The target is the small subunit of a bacterial assimilatory nitrite reductase [NAD(P)H]: MSKALRSKTRLFRVAKVDEIKPGHRKVVNIEGREVAVVNLNGRFYAMDNRCPHAGFPLTYAPIYKGMIICPNHGWMFSAETGECKTNPSCRLKTYKVLTNGKYIKVEL

The starting binder is a nanobody: QVQLVESGGGSVQAGGSLRLSCAASGNTRNGLIMGWFRQGPGKEREGVASIVISHGVAYYTDSVKGRFTISQDNAKNTIYLQMNSLKPEDTAMYFCAGVFIEDDSDDPDGIRRYWGRGTQVTVSS

This is the structural model for those sequences.
Amino acid sequence: MSKALRSKTRLFRVAKVDEIKPGHRKVVNIEGREVAVVNLNGRFYAMDNRCPHAGFPLTYAPIYKGMIICPNHGWMFSAETGECKTNPSCRLKTYKVLTNGKYIKVEL
Amino acid sequence: QVQLVESGGGSVQAGGSLRLSCAASGNTRNGLIMGWFRQGPGKEREGVASIVISHGVAYYTDSVKGRFTISQDNAKNTIYLQMNSLKPEDTAMYFCAGVFIEDDSDDPDGIRRYWGRGTQVTVSS
């Protein structure tokens, strides 16, 4: 609840919780950014929908054991942290997800 | 565990066509992605086209869109790259690559990436 310093973030409602089934995703446009929202075993994760390596869309990228796999080079990114296991100098931007049990919101 | 073998490379004049094949063998049941990369003289290896096996959805680098088509034959565990309207700048060693889930693996990643040995494509002016 407390806001310690000058944080400038906004919350965007992107979907209802039941709109994204486990193992599925929704791609939304938030102020010109494509954001993928993924349901992994009842937990929601949000990330840029473009691979940081070559800009390929991740819309149909396979996800396995919490890793999103870019179709271009097979680079693997943690859905939770965005860390690239294939090349540690490359990172997929992730966003904080909040839910009240009915709606999913992404913090930008 | 998986072996990728390319074929179909060769020499062709500008404006011509070639079709590359990549056959996957071994433990191939859980393929996630297959695709083509290329490396031209003095250049770094770059992605050309890829296909998500489960959906059949293809991705292309901008320089080949409209000229190259990737496709798959699930029964043969093979992908193809149809290359039309070839240009001298398409000259490169073309590599097949694939990402597969290891069967019965306890490996925390459970995912392996494989490369073929490459097939040369040379496009003359």

Numbering runs sequentially along each chain and follows no antibody scheme. All structures and binding outcomes here are computed, and none comes from an assay.

The site is built from loops and short stretches of strand. In the starting model, binder L32, I33 and V52 cover a nonpolar patch formed by target P62, I69 and P71. CDR2 also meets target F56 and Y60, CDR3 lies against target Y64 and M76, and framework F37 rests on target H73. Each mutant is made from the running best, initially the starting binder, and mutations always refer to the binder.

## Mutant 1: S50G+V52I+Y59F

The S50G+V52I+Y59F variant shows reduced predicted binding to the target. In the starting CDR2, S50 hydrogen-bonds to the backbone of target P71, Y59 does so to that of target P57, and V52 sits against target P62 and P71. The mutations remove two hydroxyls and enlarge the valine. The mutant cannot be placed reliably on the target, so lost hydrogen bonds and crowding are only possible explanations.

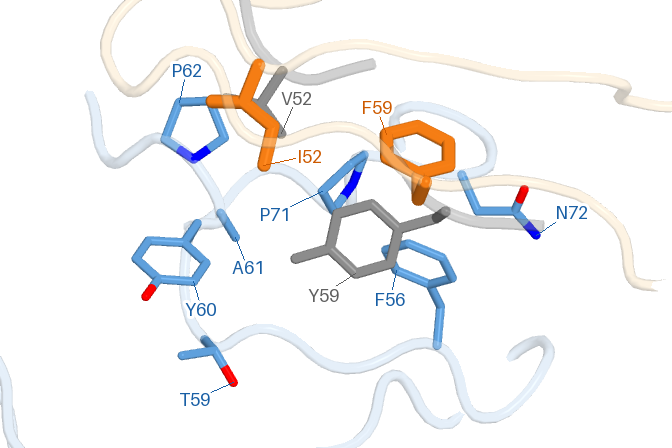
Y59F and V52I near target F56, P62 and P71, with old side chains in gray, new ones in orange and target residues in blue. These views use one predicted model apiece and draw its polar contacts as dashes; the discussion ignores those that don't recur across predictions.

## Mutant 2: S50R+I101G+I111V

With the running best as the baseline, S50R+I101G+I111V raises predicted affinity. Where serine bonded to the backbone of target P71, the longer R50 lies along target N72 and hydrogen-bonds to its side chain and backbone. In CDR3, G101 gives up most of isoleucine's contact with target Y64. V111 keeps target Y64 and M76, loses I69, and adds a backbone hydrogen bond to target K85.

Binder N30 and L32 now reach target Y64, and the backbone of binder E102 bonds to target K65. Smaller CDR3 side chains may let the loops settle closer, though no single mutation can take the credit. All three are carried forward.

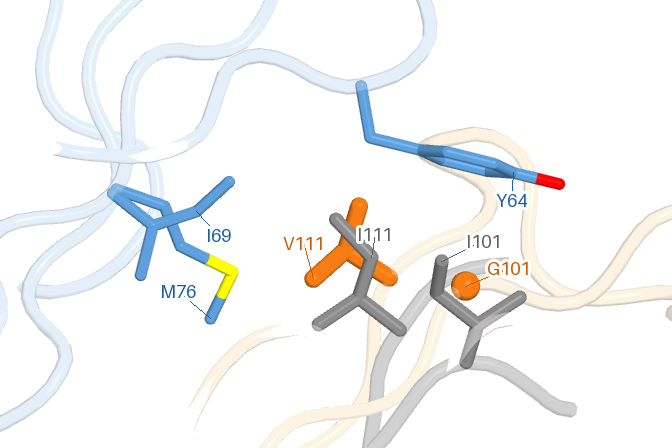
I111V and I101G beside target Y64, I69 and M76.

## Mutant 3: Y59K+E102D+G110R

Versus the running best, Y59K+E102D+G110R is predicted to bind far worse. Beforehand, Y59 leans on target F56 and P71, the E102 backbone bonds to target K65, and G110 grazes target Y64 and K65. No dependable complex emerges for the mutant. Lysine may be a poor substitute for a ring on this nonpolar surface, and R110 would bring positive charge near a target lysine.

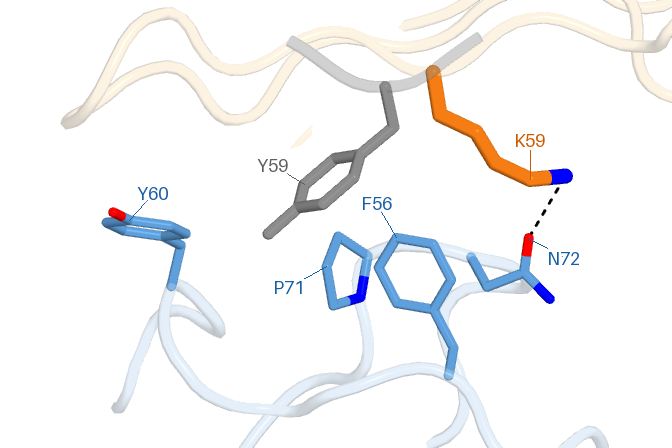
Y59K with target F56, Y60, P71 and N72.

## Mutant 4: G101N+E102R+G110L

With G101N+E102R+G110L, the modelled affinity falls. N101 makes fuller contact with target Y64 than glycine does, but R102 loses the backbone bond to target K65 and L110 finds no lasting partner. Binder N30 and D103 also let go of target Y64, and V111 loses its bond to target K85. The losses extend beyond the mutated residues, which suggests a shift in CDR3.

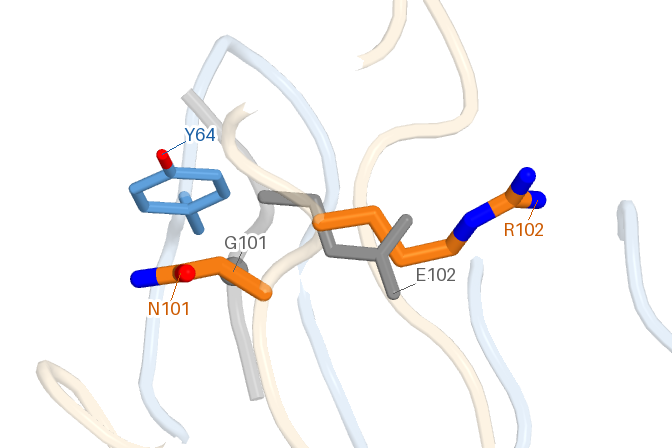
G101N and E102R shown with target Y64.

## Mutant 5: R50F+V99A+R113K

After R50F+V99A+R113K, the computed affinity is lower. F50 rests on target P71, but its ring cannot replace arginine's hydrogen bonds to target N72. In CDR3, A99 loses valine's contact with target I69, while K113 preserves the bond to the backbone of target H73. Contacts from binder N30 and V52 are also lost, as is the D109 salt bridge to target K85. The changes at 50 and 99 are plausible causes, though neither is tested alone.

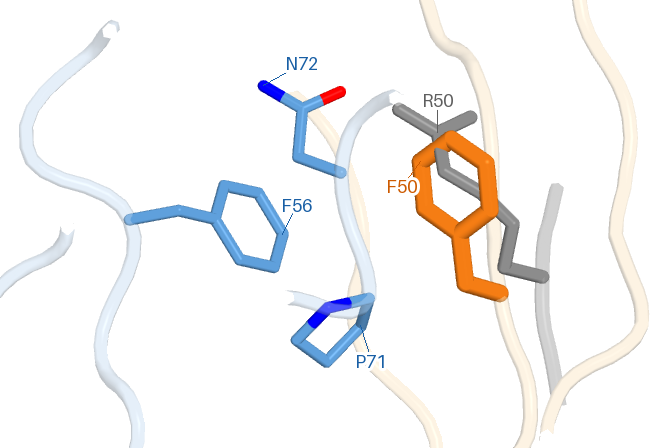
R50F beside target F56, P71 and N72.

## Mutant 6: V52Y+V57F+V111S

For the binder carrying V52Y+V57F+V111S, predicted association is strongly disfavored relative to the running best. Each valine covers nonpolar surface: V52 meets target P62 and P71, V57 meets target Y60, and V111 meets target Y64 and M76. The mutant's position on the target is uncertain. Two aromatic rings may overfill the space under CDR2, while serine offers little of the hydrophobic surface that V111 supplies.

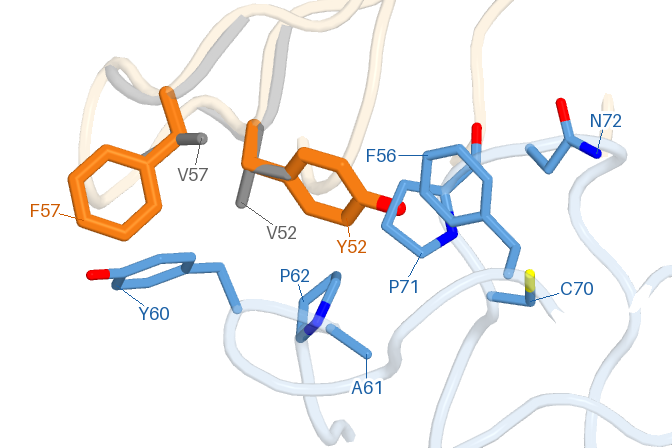
V52Y and V57F laid onto the running best's pose, near target Y60, P62 and P71.

## Mutant 7: L32V+D107E+D109G

The L32V+D107E+D109G variant shows greatly reduced binding in the prediction. Both CDR3 aspartates form salt bridges with target K85, and both bridges disappear. E107 keeps the charge but only brushes target K65, while G109 bonds through its backbone to target K65 and K85.

In CDR1, V32 adds target I69 to its contacts, and binder N30 and S105 gain hydrogen bonds. However, V52 leaves target P71, V57 leaves target Y60, and D103 loses its bond to target Y64. The gains apparently cannot offset looser CDR2 packing and the loss of all charge pairing with target K85.

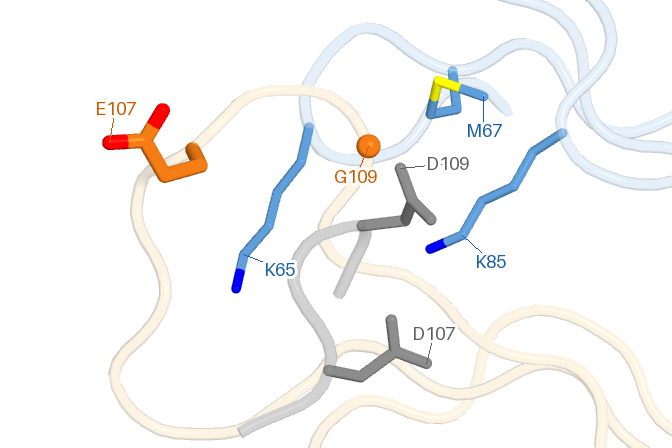
D109G and D107E with target K65, M67 and K85.

## Mutant 8: R50P+Y59Q+V111S

Taking the running best as the baseline, R50P+Y59Q+V111S sharply lowers predicted affinity. The old side chains engage target N72 from position 50, target F56 and P71 from 59, and target Y64 and M76 from 111. The new contacts cannot be assigned with confidence. Proline cannot donate hydrogen bonds and may distort the start of CDR2, while the other two mutations put polar groups where nonpolar packing was.

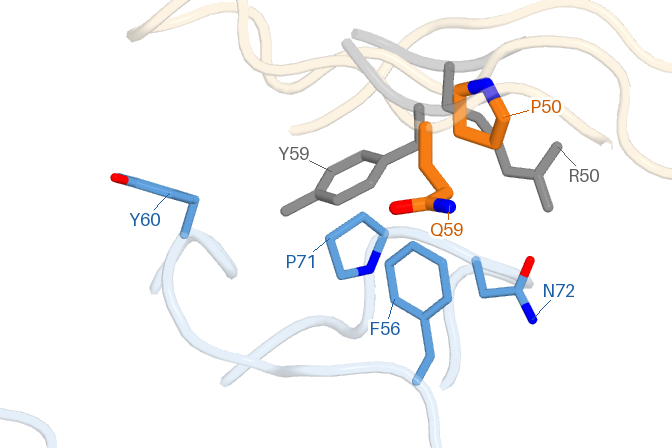
Y59Q and R50P superimposed on the running best's pose, with target F56, P71 and N72.

## Mutant 9: N30D+G101S+D107I

Versus the running best, N30D+G101S+D107I is expected to bind worse. S101 gains contact with target Y64, but D30 in CDR1 loses the contact that asparagine made with the same ring. I107 has no charge to pair with target K85, and the backbone bond from binder E102 to target K65 goes too. As in mutant 4, a side chain at 101 comes with losses nearby, although the other mutations may be responsible.

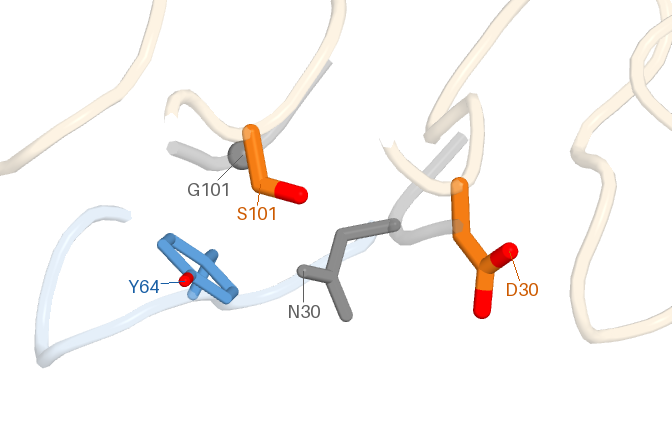
G101S and N30D around target Y64.

## Mutant 10: I33V+G101F+D103I

With I33V+G101F+D103I, the computed affinity falls steeply. In CDR1, V33 keeps target P62 and P71 but, one carbon shorter, no longer reaches target I69. F101 lies against target Y64 and K65, whereas I103 loses the hydrogen bonds that aspartate made to those residues. Binder N30 and E102 lose their contacts again. Added hydrophobic bulk seems a poor exchange for these polar interactions.

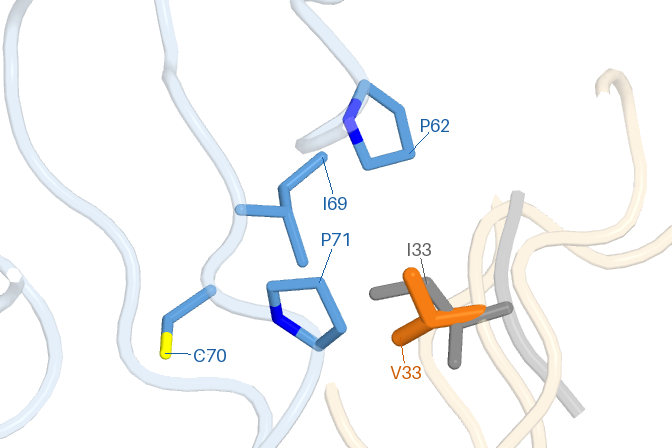
I33V beside target P62, I69 and P71.

## Mutant 11: G31T+V57I+R113Q

After G31T+V57I+R113Q, the predicted affinity is higher. Position 31 in CDR1 has no stable target contact before or after, and I57 sits on target Y60 as valine did. Q113 keeps the hydrogen bond to the backbone of target H73, so that bond needs no positive charge. The visible gain is indirect, a hydrogen bond from binder N30 to target Y64. The contacts do not reveal which mutation helps, and all three join the running best.

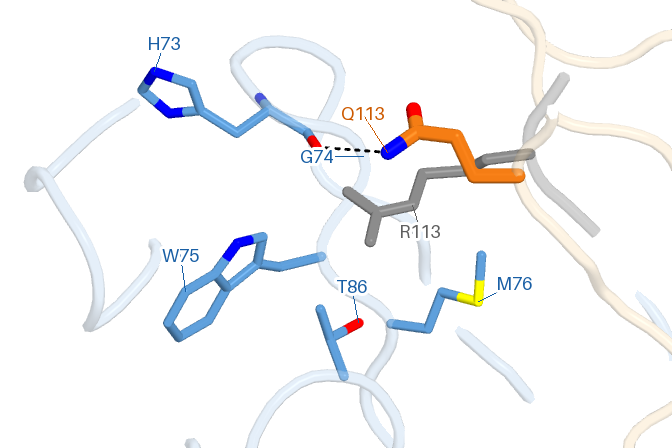
R113Q near target H73, G74 and M76.

## Mutant 12: R50F+Y59K+G101N

For the binder carrying R50F+Y59K+G101N, modelled association is much less favorable than for the running best. R50 by now bonds to the backbone of target P71 as well as to N72, Y59 covers target F56 and P71, and G101 skims target Y64. The mutant yields no trustworthy arrangement. Removing both the hydrogen-bond donor at 50 and the ring at 59 probably undermines CDR2's hold on the target.

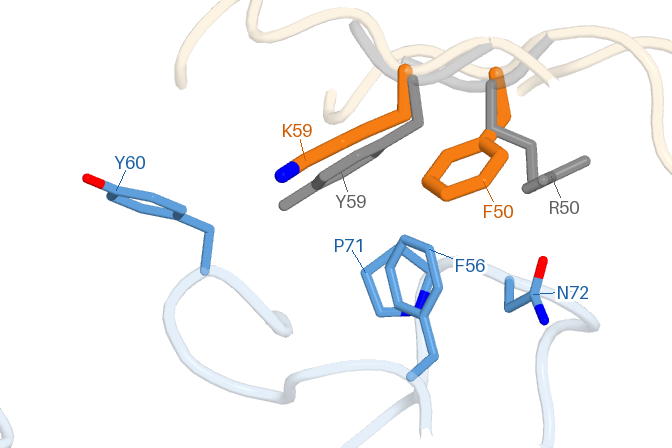
R50F and Y59K placed on the running best's pose, with target F56, P71 and N72.

## Mutant 13: D109Q

The D109Q variant shows improved predicted binding, and here the effect belongs to one mutation. Q109 keeps aspartate's contact with target M67 and replaces the salt bridge to target K85 with a backbone hydrogen bond. The backbone of binder D103 also gains a bond to target Y64. Since binder D107 still pairs with target K85, a second acid may be dispensable, and a neutral amide may sit more comfortably beside methionine in this acidic loop. D109Q is carried forward.

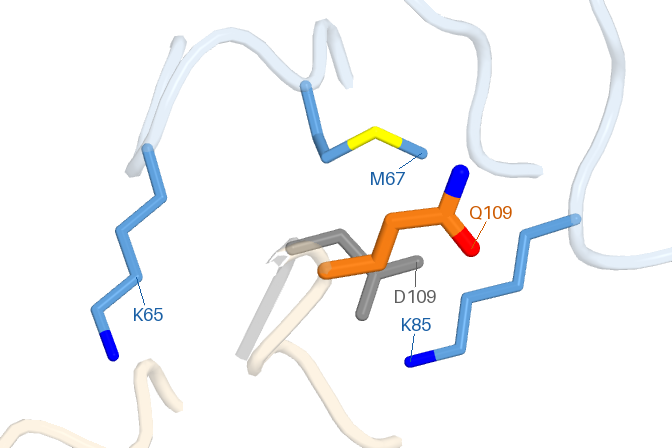
D109Q with target K65, M67 and K85.

## Mutant 14: R50I+V52P+D103I

Against the running best, R50I+V52P+D103I greatly lowers the computed affinity. Beforehand, R50 bonds to target P71 and N72, V52 touches target P62 and P71, and the D103 backbone bonds to target Y64. The new complex is too uncertain to read. The isoleucine side chain at 50 cannot form hydrogen bonds and proline may reshape CDR2, so either could contribute.

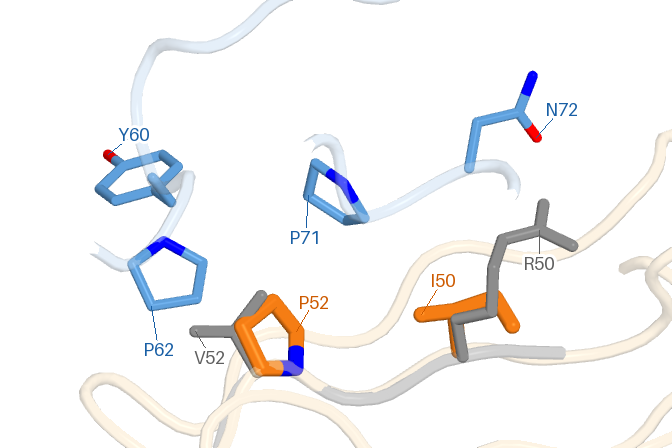
R50I and V52P overlaid on the running best's pose, near target P62, P71 and N72.

## Mutant 15: L32I+I33V+G110M

Versus the running best, L32I+I33V+G110M binds far worse in the model. V33 again loses target I69, although I32 picks it up, and M110 only glances off target K65. CDR3 changes partners: D103 moves from target Y64 to target K65, forming a salt bridge, while E102 loses its bond to that lysine and D107 loses its bridge to target K85. One reading is that glycine at 110 permits a loop shape that larger residues disturb, but the CDR1 mutations may share the blame.

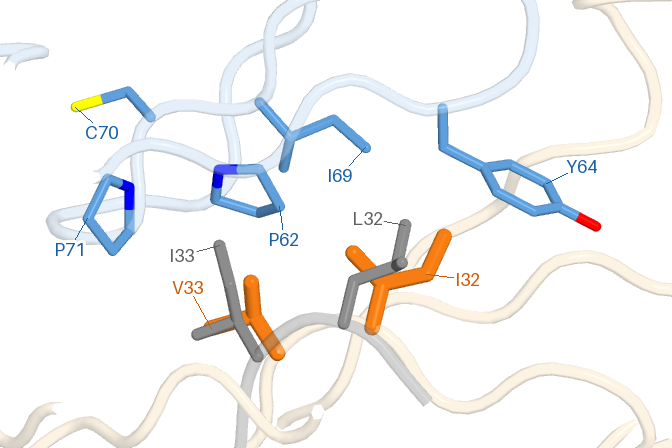
I33V and L32I beside target P62, Y64, I69 and P71.

## Mutant 16: G101M+E102I+V111W

With G101M+E102I+V111W, the predicted affinity drops a long way. In the running best, V111 nestles among target Y64, M67, I69 and M76, G101 lightly touches target Y64, and the E102 backbone bonds to target K65. No clear binding mode is found for the mutant. Tryptophan is probably too large for the valine's place, and methionine may crowd the loop further.

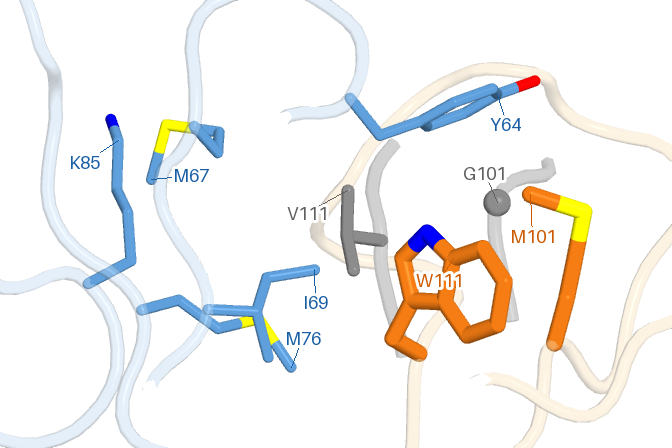
V111W and G101M with target Y64, M67, I69 and M76.

## What the target wants

The overall best is mutant 13, which carries G31T+S50R+V57I+I101G+D109Q+I111V+R113Q and is predicted to bind far better than the start: QVQLVESGGGSVQAGGSLRLSCAASGNTRNTLIMGWFRQGPGKEREGVARIVISHGIAYYTDSVKGRFTISQDNAKNTIYLQMNSLKPEDTAMYFCAGVFGEDDSDDPQGVRQYWGRGTQVTVSS

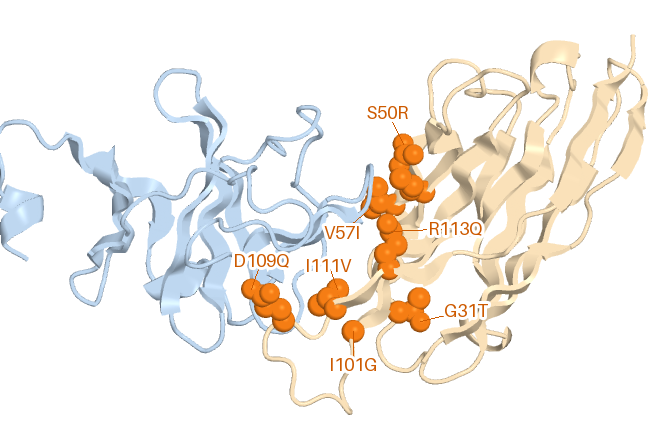
The whole final complex, with the target in pale blue, the binder in pale orange and side chains that differ from the start as orange spheres.

The final interface is modelled with confidence, but most mutations come in groups, so preferences at single positions are largely inferences. The predictions favor a core of modestly sized aliphatic residues: binder L32, I33, V52 and V99 over target P62, I69 and P71, with V111 among target Y64, M67, I69 and M76. Beside it, they favor binder Y59 on target F56 and P71, H55 and I57 on target Y60, and F37 on target H73.

Around this core, they favor well-placed polar groups. Binder R50 bonds to target P71 and N72, N30 to target Y64, and Q113 to the backbone of target H73. Target K85 is best served by aspartate at binder position 107 with neutral glutamine at 109. Glycines at 101 and 110 appear to let the CDR3 backbone bond to target Y64, K65 and K85.

The predictions disfavor designs that put aromatic bulk at binder positions 52, 57 or 111, proline in CDR2, or side chains on those two glycines. They also disfavor designs that shorten I33, put serine at 111, or give up the hydrogen bonds of R50, the ring of Y59 or the salt bridge of D107.